Fitting a minibinder to a CheY-like protein

How does a small helical protein hold a surface where oily and charged side chains lie side by side? Burying the oily ones releases water, but any charge covered along the way needs a partner. That is the problem posed by this site on a CheY-like chemotaxis protein from Hymenobacteraceae.

The target sequence: MDPNKKVLLVDDDSVYIFILTRLLRKHSPLMEVVSAKEGTEALAMLKKDAEMGALPQVIITDIEMPGMNGLDFIKELAKLGLVDYRHTKVILNSGKASYSNLNWPAEVPSVAFFPKPLTLETLAGILGYV

The starting binder, 76 residues long: DALDELLDRIPFTQEVISFFREAIHYAVASGSDDIEEAYLKFAKENGFKYPIFRENPDDFLEMFLEAYKEFKKEQQ

A model of the two together, with the target as the first chain:
Amino acid sequence: MDPNKKVLLVDDDSVYIFILTRLLRKHSPLMEVVSAKEGTEALAMLKKDAEMGALPQVIITDIEMPGMNGLDFIKELAKLGLVDYRHTKVILNSGKASYSNLNWPAEVPSVAFFPKPLTLETLAGILGYV
Amino acid sequence: DALDELLDRIPFTQEVISFFREAIHYAVASGSDDIEEAYLKFAKENGFKYPIFRENPDDFLEMFLEAYKEFKKEQQ
Repeated sequence: MDPNKKVLLVDDDSVYIFILTRLLRKHSPLMEVVSAKEGTEALAMLKKDAEMGALPQVIITDIEMPGMNGLDFIKELAKLGLVDYRHTKVILNSGKASYSNLNWPAEVPSVAFFPKPLTLETLAGILGYV
Repeated sequence: DALDELLDRIPFTQEVISFFREAIHYAVASGSDDIEEAYLKFAKENGFKYPIFRENPDDFLEMFLEAYKEFKKEQQ
């Protein structure tokens, strides 16, 4: 299985997940799209993915979620060393533009921000060659 | 599929995506069996925020009905 065609969506809005999944698959119909409703679920999935050599190439996470929010998720992801940031893009996607200028700890080297909603054009840019 | 064809006809700008996201949320929250009526009420109350919906109202209704059907199917 080619792990380079997998996207993880972390967002509690099931309608938004539905829309994003349709947009991603319009760009690449065979794309593996998986989702989690908050950061704890996402971490559990990523731990399993790391063991299986099946980490996603893109993680798109909301910030304001019940349970573990997106900021704590990203900090914990970096602390555990689960992803190789050379091969996995981490994207913050929020309706609040104030999050575009966050200060990240040094161990979180590559987090980009995009306002909600993501469009097909923005997703194509994030994916590169997908 | 019908939804994919509709996606090709309507420019999927941030405004269009926001409209459909809100419309589907509204219809789900309504609890109504008459989903077209729920959509038309949403569109009447909120259409001023989304001028492009008025240019192709039948296309937007068709897209909503197909998107809602697919969304509900995937939630099972």

The target's site offers Val15, Tyr16, Phe18, Ile19, Leu23 and Pro117 as nonpolar surfaces, Ser14 and Thr119 as small polar residues, and Asp13, Arg22 and Lys26 as charges. Every structure here is a model, and every verdict on binding is a prediction drawn from the modelled interface, with nothing measured. Each trial makes substitutions in the binder and is compared with the parent, the best design so far.

Q: Trial 1 changes isoleucine 24 to valine, in helix 2, where it rests against the target's Val15. Does one carbon matter?

A: The substitution is predicted to be very harmful, and the binder finds no reliable placement. Valine is similarly oily but shorter, so it may fail to fill the space beside Val15.

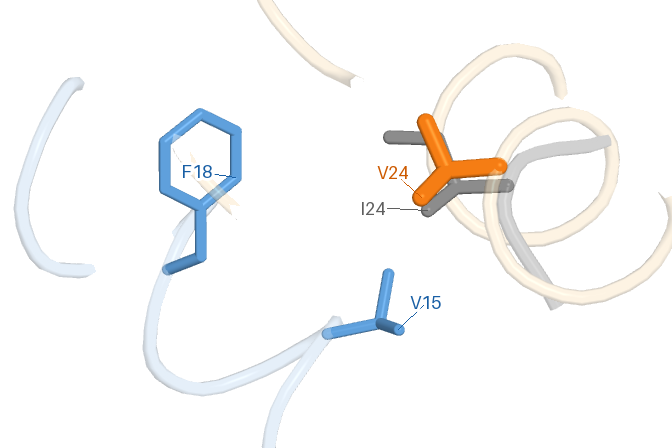
Isoleucine 24 to valine, laid onto the parent's pose near target Val15 and Phe18, with the old side chain gray, the new one orange and target residues blue. Here and below, any dashes link polar atoms that lie close in one sampled model; the text counts only contacts that most of the models share.

Q: Trial 2 changes glutamine 14 to alanine, in helix 2. The glutamine touches target Pro117 and Thr119 and hydrogen-bonds to the proline's backbone. What follows?

A: This is predicted to be helpful, and the variant becomes the parent. Ala14 keeps only its packing against Pro117. A small side chain that favors helices may be worth more here than a hydrogen bond that water could also supply.

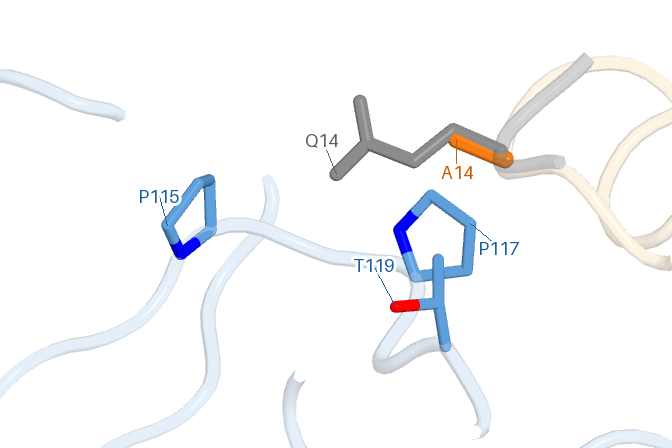
Glutamine 14 to alanine, with target Pro115, Pro117 and Thr119.

Q: Trial 3 changes aspartate 1 to threonine, phenylalanine 12 to tyrosine, phenylalanine 71 to histidine and glutamate 74 to aspartate. On the target, Asp1 pairs with Arg22 and Phe12 meets Leu23, while in helix 5 Phe71 covers Ser14, Val15 and Phe18, and Glu74 touches Phe18. How does the set fare?

A: It is predicted to be severely harmful, leaving no trustworthy pose. A lost charge and more polar rings against oily surfaces are plausible causes, though they cannot be separated.

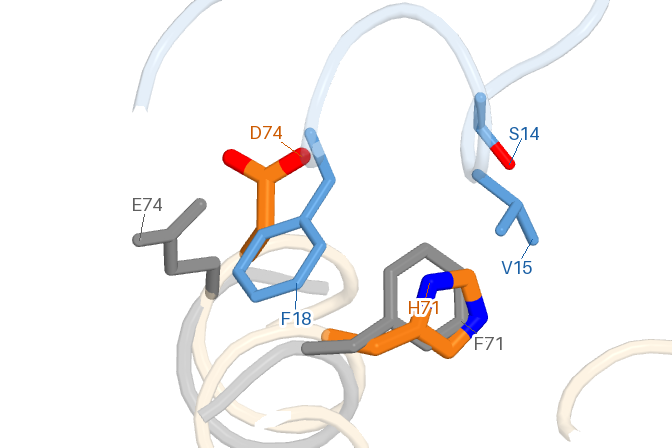
Glutamate 74 to aspartate and phenylalanine 71 to histidine, laid onto the parent's pose by target Ser14, Val15 and Phe18.

Q: Trial 4 changes alanine 14 to phenylalanine, isoleucine 17 to methionine, arginine 21 to lysine and histidine 25 to glutamate, all in helix 2. Ala14 touches target Pro117, and Ile17 touches Pro117 and Thr119. Arg21 forms a salt bridge with target Asp13 and lies along Val15, Tyr16 and Ile19, while His25 hydrogen-bonds to Asp13 and touches Val15. What happens?

A: The combination is predicted to be very harmful, and the docking is uncertain. Glutamate could repel Asp13, and phenylalanine could crowd Pro117.

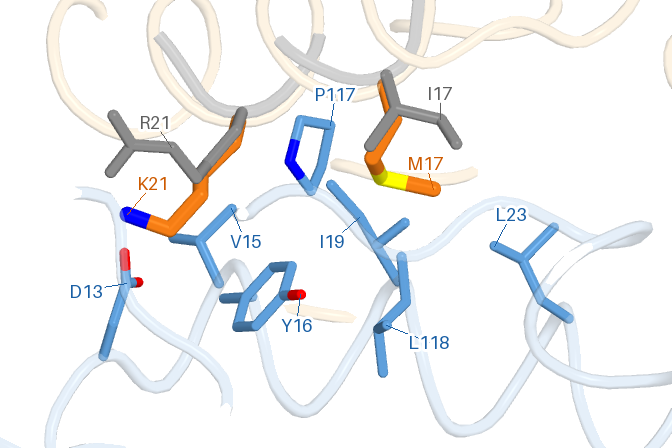
Isoleucine 17 to methionine and arginine 21 to lysine, laid onto the parent's pose near target Asp13, Tyr16, Ile19 and Pro117.

Q: Trial 5 changes phenylalanine 20 to valine, arginine 21 to lysine, histidine 25 to lysine and glutamine 75 to asparagine. Phe20 grazes target Ile19, Gln75 grazes target Ser14, and the other two engage Asp13. What is the result?

A: Together they are predicted to be harmful. Both lysines form salt bridges with Asp13, and little else shifts, so the contacts hardly explain the decline. Opposite charges evidently do not guarantee a gain.

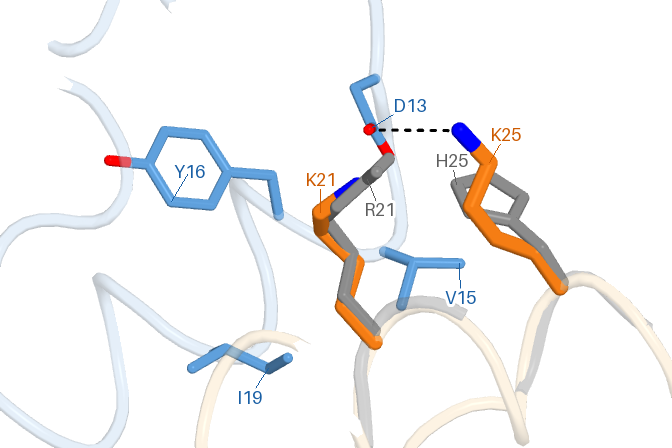
Arginine 21 to lysine and histidine 25 to lysine, with target Asp13, Val15, Tyr16 and Ile19.

Q: Trial 6 changes only phenylalanine 71 to glutamine, over target Ser14, Val15 and Phe18. How does an amide compare with the ring?

A: The exchange is predicted to be highly harmful, with no dependable pose. A flexible polar chain probably makes a poor cover for this largely oily patch.

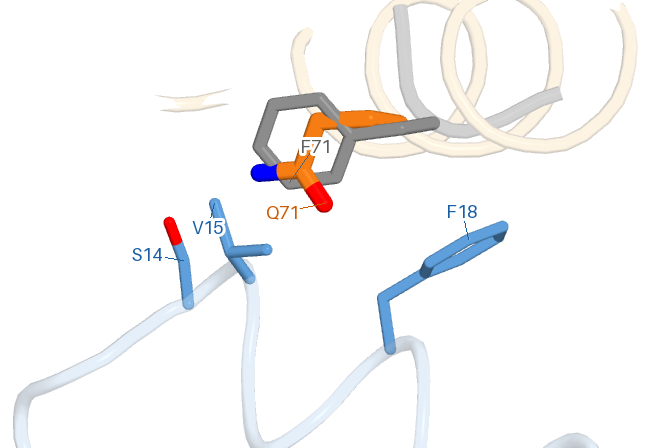
Phenylalanine 71 to glutamine, laid onto the parent's pose by target Ser14, Val15 and Phe18.

Q: Trial 7 changes isoleucine 24 to phenylalanine, against target Val15. What does a larger side chain do?

A: It is predicted to be very harmful. The ring reaches target Phe18 as well as Val15, while the binder's Arg21 leaves Ile19. Since valine also does badly, this spot seems to need isoleucine's particular size and shape.

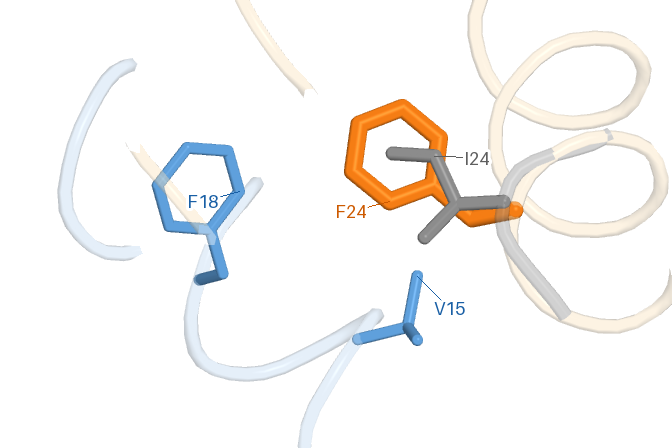
Isoleucine 24 to phenylalanine, with target Val15 and Phe18.

Q: Trial 8 changes histidine 25 to phenylalanine. The histidine lies against target Asp13 and Val15 and hydrogen-bonds to the former. Are the two rings interchangeable?

A: The swap is predicted to be severely harmful, and no convincing complex emerges. Phenylalanine cannot donate that hydrogen bond, and it may shield Asp13 from water without offering a partner.

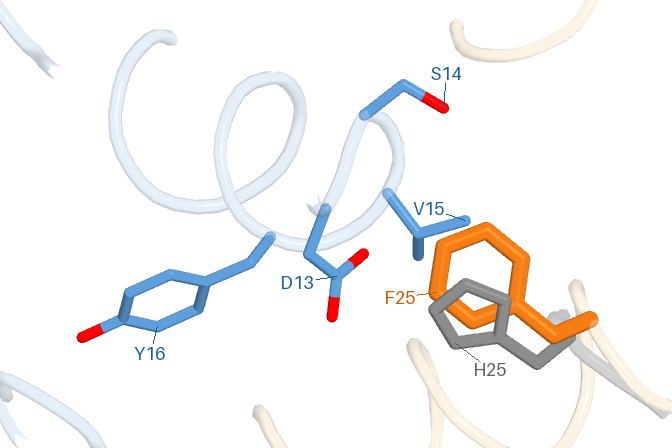
Histidine 25 to phenylalanine, laid onto the parent's pose near target Asp13, Ser14, Val15 and Tyr16.

Q: Trial 9 changes leucine 3 to tyrosine, phenylalanine 12 to isoleucine, threonine 13 to asparagine and glutamate 70 to valine. In that order, they touch the target's Arg22, Leu23, Thr119 (faintly) and Phe18. Where does this lead?

A: The set is predicted to be harmful. Ile12 has no stable contact with the target, while the others keep their neighbors. Uncovering Leu23 may contribute.

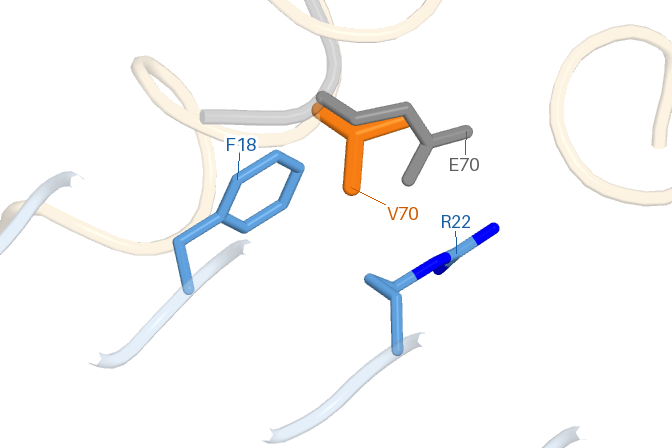
Glutamate 70 to valine, with target Phe18 and Arg22.

Q: Trial 10 changes leucine 3 to alanine, phenylalanine 20 to arginine, alanine 67 to tryptophan and glutamate 70 to aspartate. Leu3 rests on target Arg22 and Phe20 brushes Ile19, while Ala67 brushes target Phe18 and Glu70 presses against it. What is expected?

A: These are predicted to be very harmful, with the binder's position left unresolved. A new charge beside Ile19 or a bulky ring beside Phe18 could each disturb the fit.

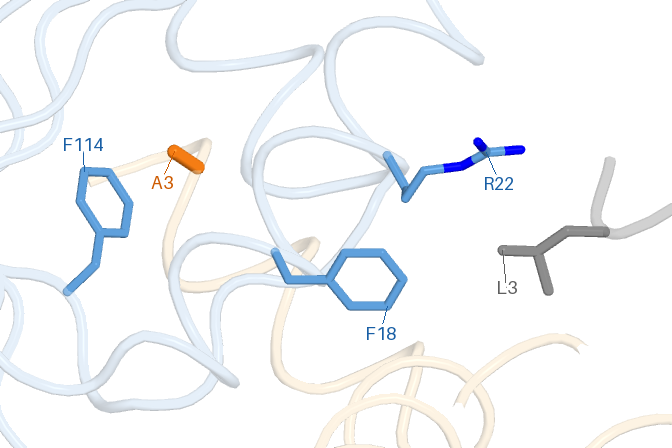
Leucine 3 to alanine, laid onto the parent's pose near target Phe18, Arg22 and Phe114.

Q: Trial 11 changes histidine 25 to asparagine, beside target Asp13 and Val15. How does another hydrogen-bond donor do?

A: It is predicted to be harmful, though less so than phenylalanine. Asn25 keeps the hydrogen bond and the Val15 contact but no longer packs against Asp13. Elsewhere, the binder's Glu74 pairs with Arg22 and its Arg21 leaves Ile19. Histidine probably suits this position by being both a donor and a flat surface.

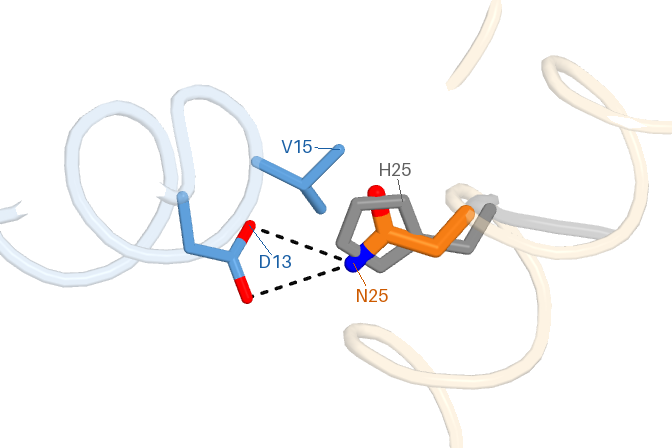
Histidine 25 to asparagine, with target Asp13 and Val15.

Q: Trial 12 changes serine 18 to asparagine, valine 28 to leucine, alanine 67 to leucine and glutamine 75 to histidine. Val28 has no lasting target contact, and the other three only skim the target's Pro117, Phe18 and Ser14, respectively. What comes of it?

A: The group is predicted to be helpful, and all four pass into the new parent. Asn18 now packs against Pro117 and Leu67 against target Phe18, while Leu28 grazes Val15 and His75 grazes Ser14 and Phe18. The binder's Ile17 gains Leu23 as its Arg21 loses Ile19. Filling out the rim is a likely reason, but no single substitution can take the credit.

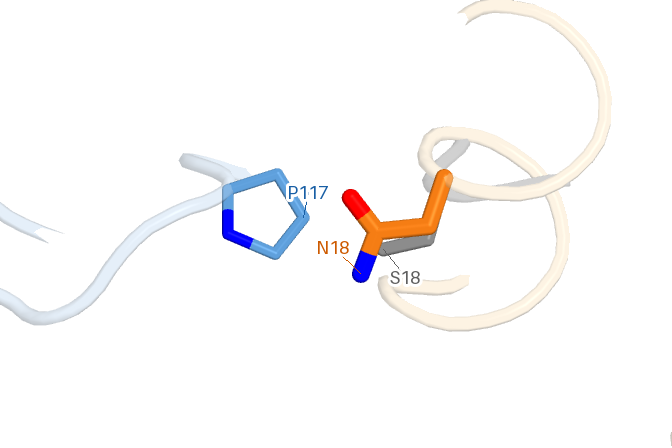
Serine 18 to asparagine, with target Pro117.

Q: Trial 13 changes threonine 13 to alanine, in a binder loop that just reaches target Thr119. What is the effect?

A: It is predicted to be harmful. Ala13 settles against Thr119, and the binder's Asp4 and Ile17 gain packing on Lys26 and Ile19. However, its Leu3, Leu7 and Phe12 lose Arg22, Lys26 and Leu23, respectively. The threonine may help position the loop and the preceding helix.

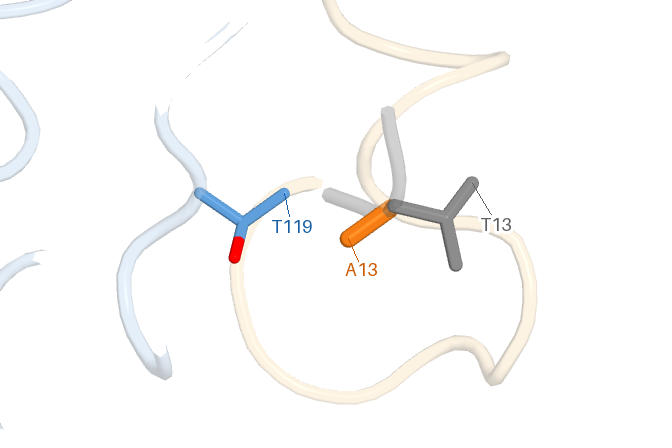
Threonine 13 to alanine, with target Thr119.

Q: Trial 14 changes alanine 14 to serine, against target Pro117. Does a hydroxyl make a difference?

A: This one is predicted to be harmless, with no clear gain, so the parent keeps alanine. Serine makes the same contact, suggesting that smallness matters more than polarity here.

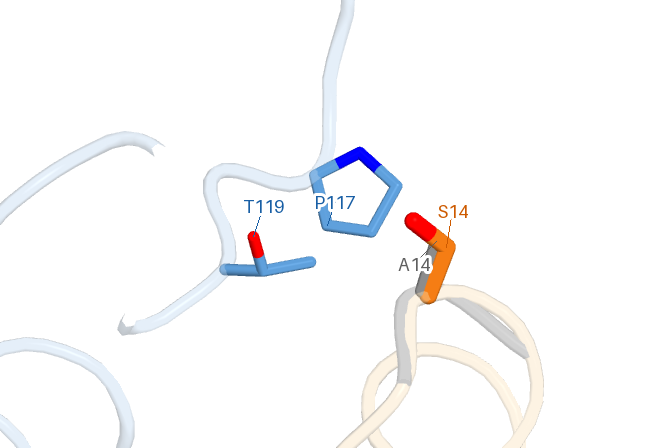
Alanine 14 to serine, with target Pro117 and Thr119.

Q: Trial 15 changes aspartate 8 to asparagine, arginine 21 to glycine, leucine 67 to tryptophan and phenylalanine 71 to glycine. Asp8 and Arg21 form salt bridges with target Lys26 and Asp13, and Leu67 and Phe71 flank target Phe18. How does the interface respond?

A: The set is predicted to be very harmful. Asn8 hydrogen-bonds to Lys26 and Trp67 still meets Phe18, but both salt bridges vanish, Gly21 only grazes Val15 and Gly71 loses the target. The glycines probably leave gaps and loosen their helices.

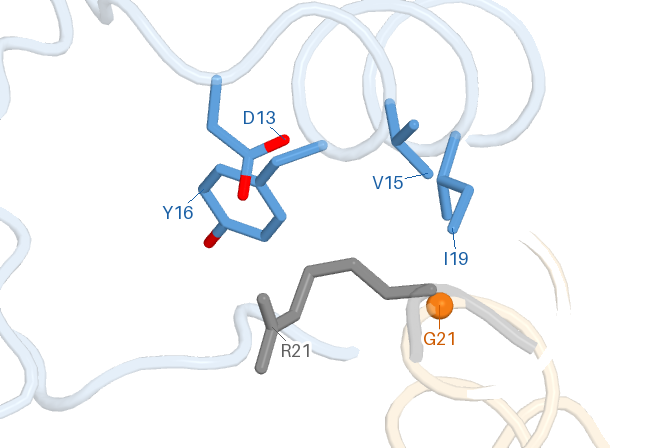
Arginine 21 to glycine, with target Asp13, Val15, Tyr16 and Ile19.

Q: Trial 16 changes isoleucine 17 to methionine, asparagine 18 to histidine, leucine 67 to valine and glutamate 70 to serine. Ile17 spans target Leu23, Pro117 and Thr119, and Asn18 touches Pro117. Leu67 and Glu70 meet target Phe18, with Glu70 also pairing with Arg22. What is the verdict?

A: The four are predicted to be highly harmful. Met17 trades Leu23 and Thr119 for Ile19, His18 stays on Pro117, Val67 merely brushes Phe18 and Ile19, and Ser70 lacks the salt bridge. The losses may add up.

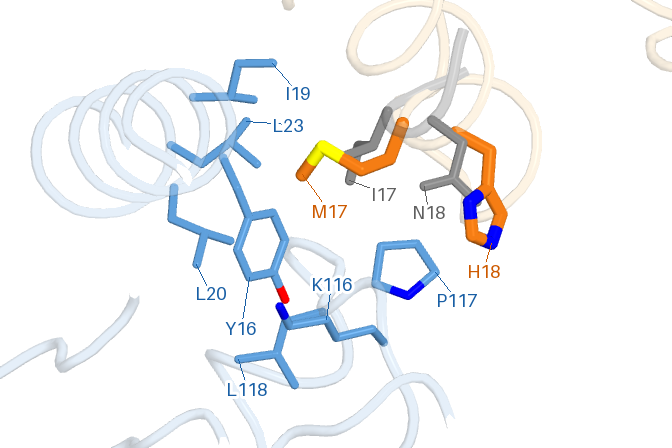
Isoleucine 17 to methionine and asparagine 18 to histidine, with target residues including Ile19, Leu23 and Pro117.

Q: Trial 17 changes phenylalanine 71 to leucine, over target Ser14, Val15 and Phe18. How does another oily residue compare?

A: It is predicted to be very harmful. Leu71 reaches only Phe18, and the binder's Ile17 and Arg21 lose Leu23 and Val15. With glutamine also faring badly, the ring's breadth seems to matter along with its oiliness.

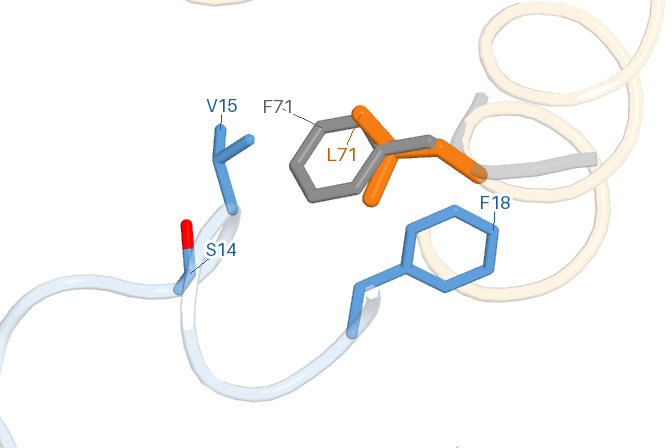
Phenylalanine 71 to leucine, with target Ser14, Val15 and Phe18.

Q: Trial 18 changes leucine 3 to arginine, leucine 7 to isoleucine, phenylalanine 12 to aspartate and arginine 21 to glutamine. Their target partners are Arg22, Lys26, Leu23 and Asp13, respectively. What results?

A: The combination is predicted to be harmful. Arg3 loses steady contact, Ile7 moves to Arg22 and Asp12 to target Leu120, and Gln21 holds Asp13 by a neutral hydrogen bond. The binder's Asp1 and Asp4 no longer pair with Arg22, perhaps because Arg3 repels it and shifts helix 1.

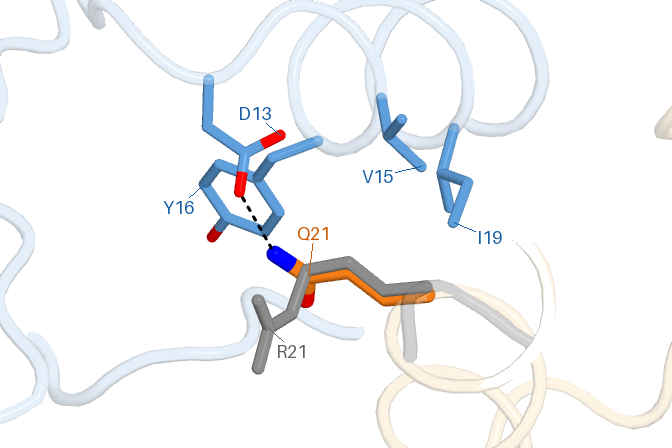
Arginine 21 to glutamine, with target Asp13, Val15, Tyr16 and Ile19.

Q: Trial 19 changes threonine 13 to valine, isoleucine 17 to leucine, leucine 67 to asparagine and phenylalanine 71 to leucine. Thr13 and Ile17 lie by target Thr119, with Ile17 also on Leu23 and Pro117, and the other two meet target Phe18. What happens?

A: The set is predicted to be severely harmful, and no credible pose remains. Leucine at 71 is damaging alone, so it may account for much of this.

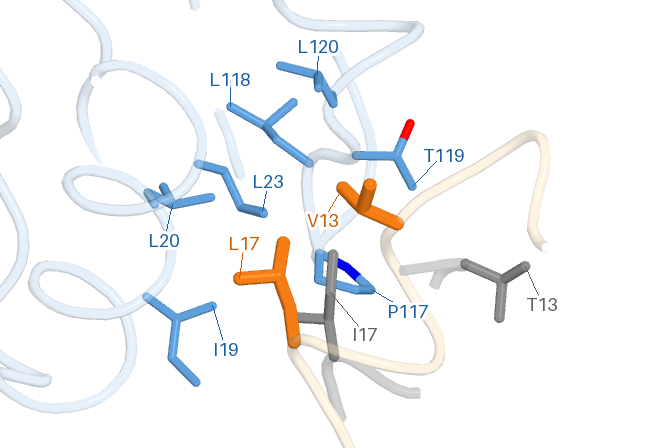
Isoleucine 17 to leucine and threonine 13 to valine, laid onto the parent's pose near target Leu23, Pro117 and Thr119.

The best design is the parent from trial 12, carrying Ala14, Asn18, Leu28, Leu67 and His75. It is predicted to bind better than the start, with a confidently modelled interface.

Its sequence: DALDELLDRIPFTAEVINFFREAIHYALASGSDDIEEAYLKFAKENGFKYPIFRENPDDFLEMFLELYKEFKKEHQ

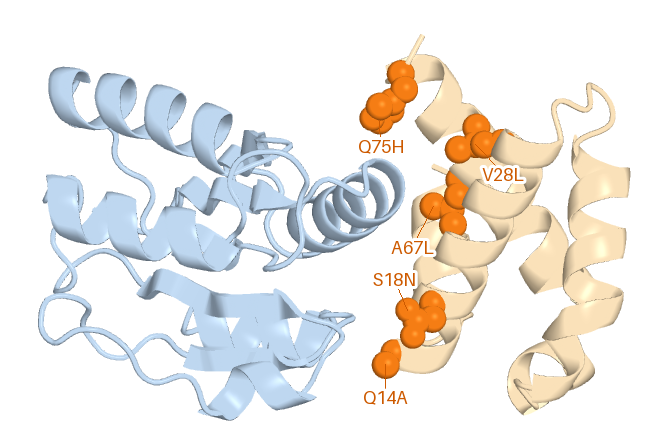
The final complex, with the target pale blue, the binder pale orange and side chains that differ from the start as orange spheres.

What does this target want? The predictions favor a closely fitted cover over its Val15 and Phe18, with a broad aromatic ring at binder position 71 and isoleucine at 24. Beside its Asp13 they favor histidine at 25, and against its Pro117 a small residue at 14. Threonine at 13 is preferred to alanine, despite barely reaching the target.

Evidence from grouped substitutions is less certain, but it favors Arg21 facing target Asp13, Phe12 and Ile17 over target Leu23, and fuller side chains at the rim, such as Asn18 and Leu67. The modelled interface also sets the binder's acidic Asp1, Asp4, Asp8 and Glu70 against the target's Arg22 and Lys26. The predictions argue against resizing position 24, removing the ring at 71, placing a purely oily ring beside Asp13, or assuming that an added contact makes a better design.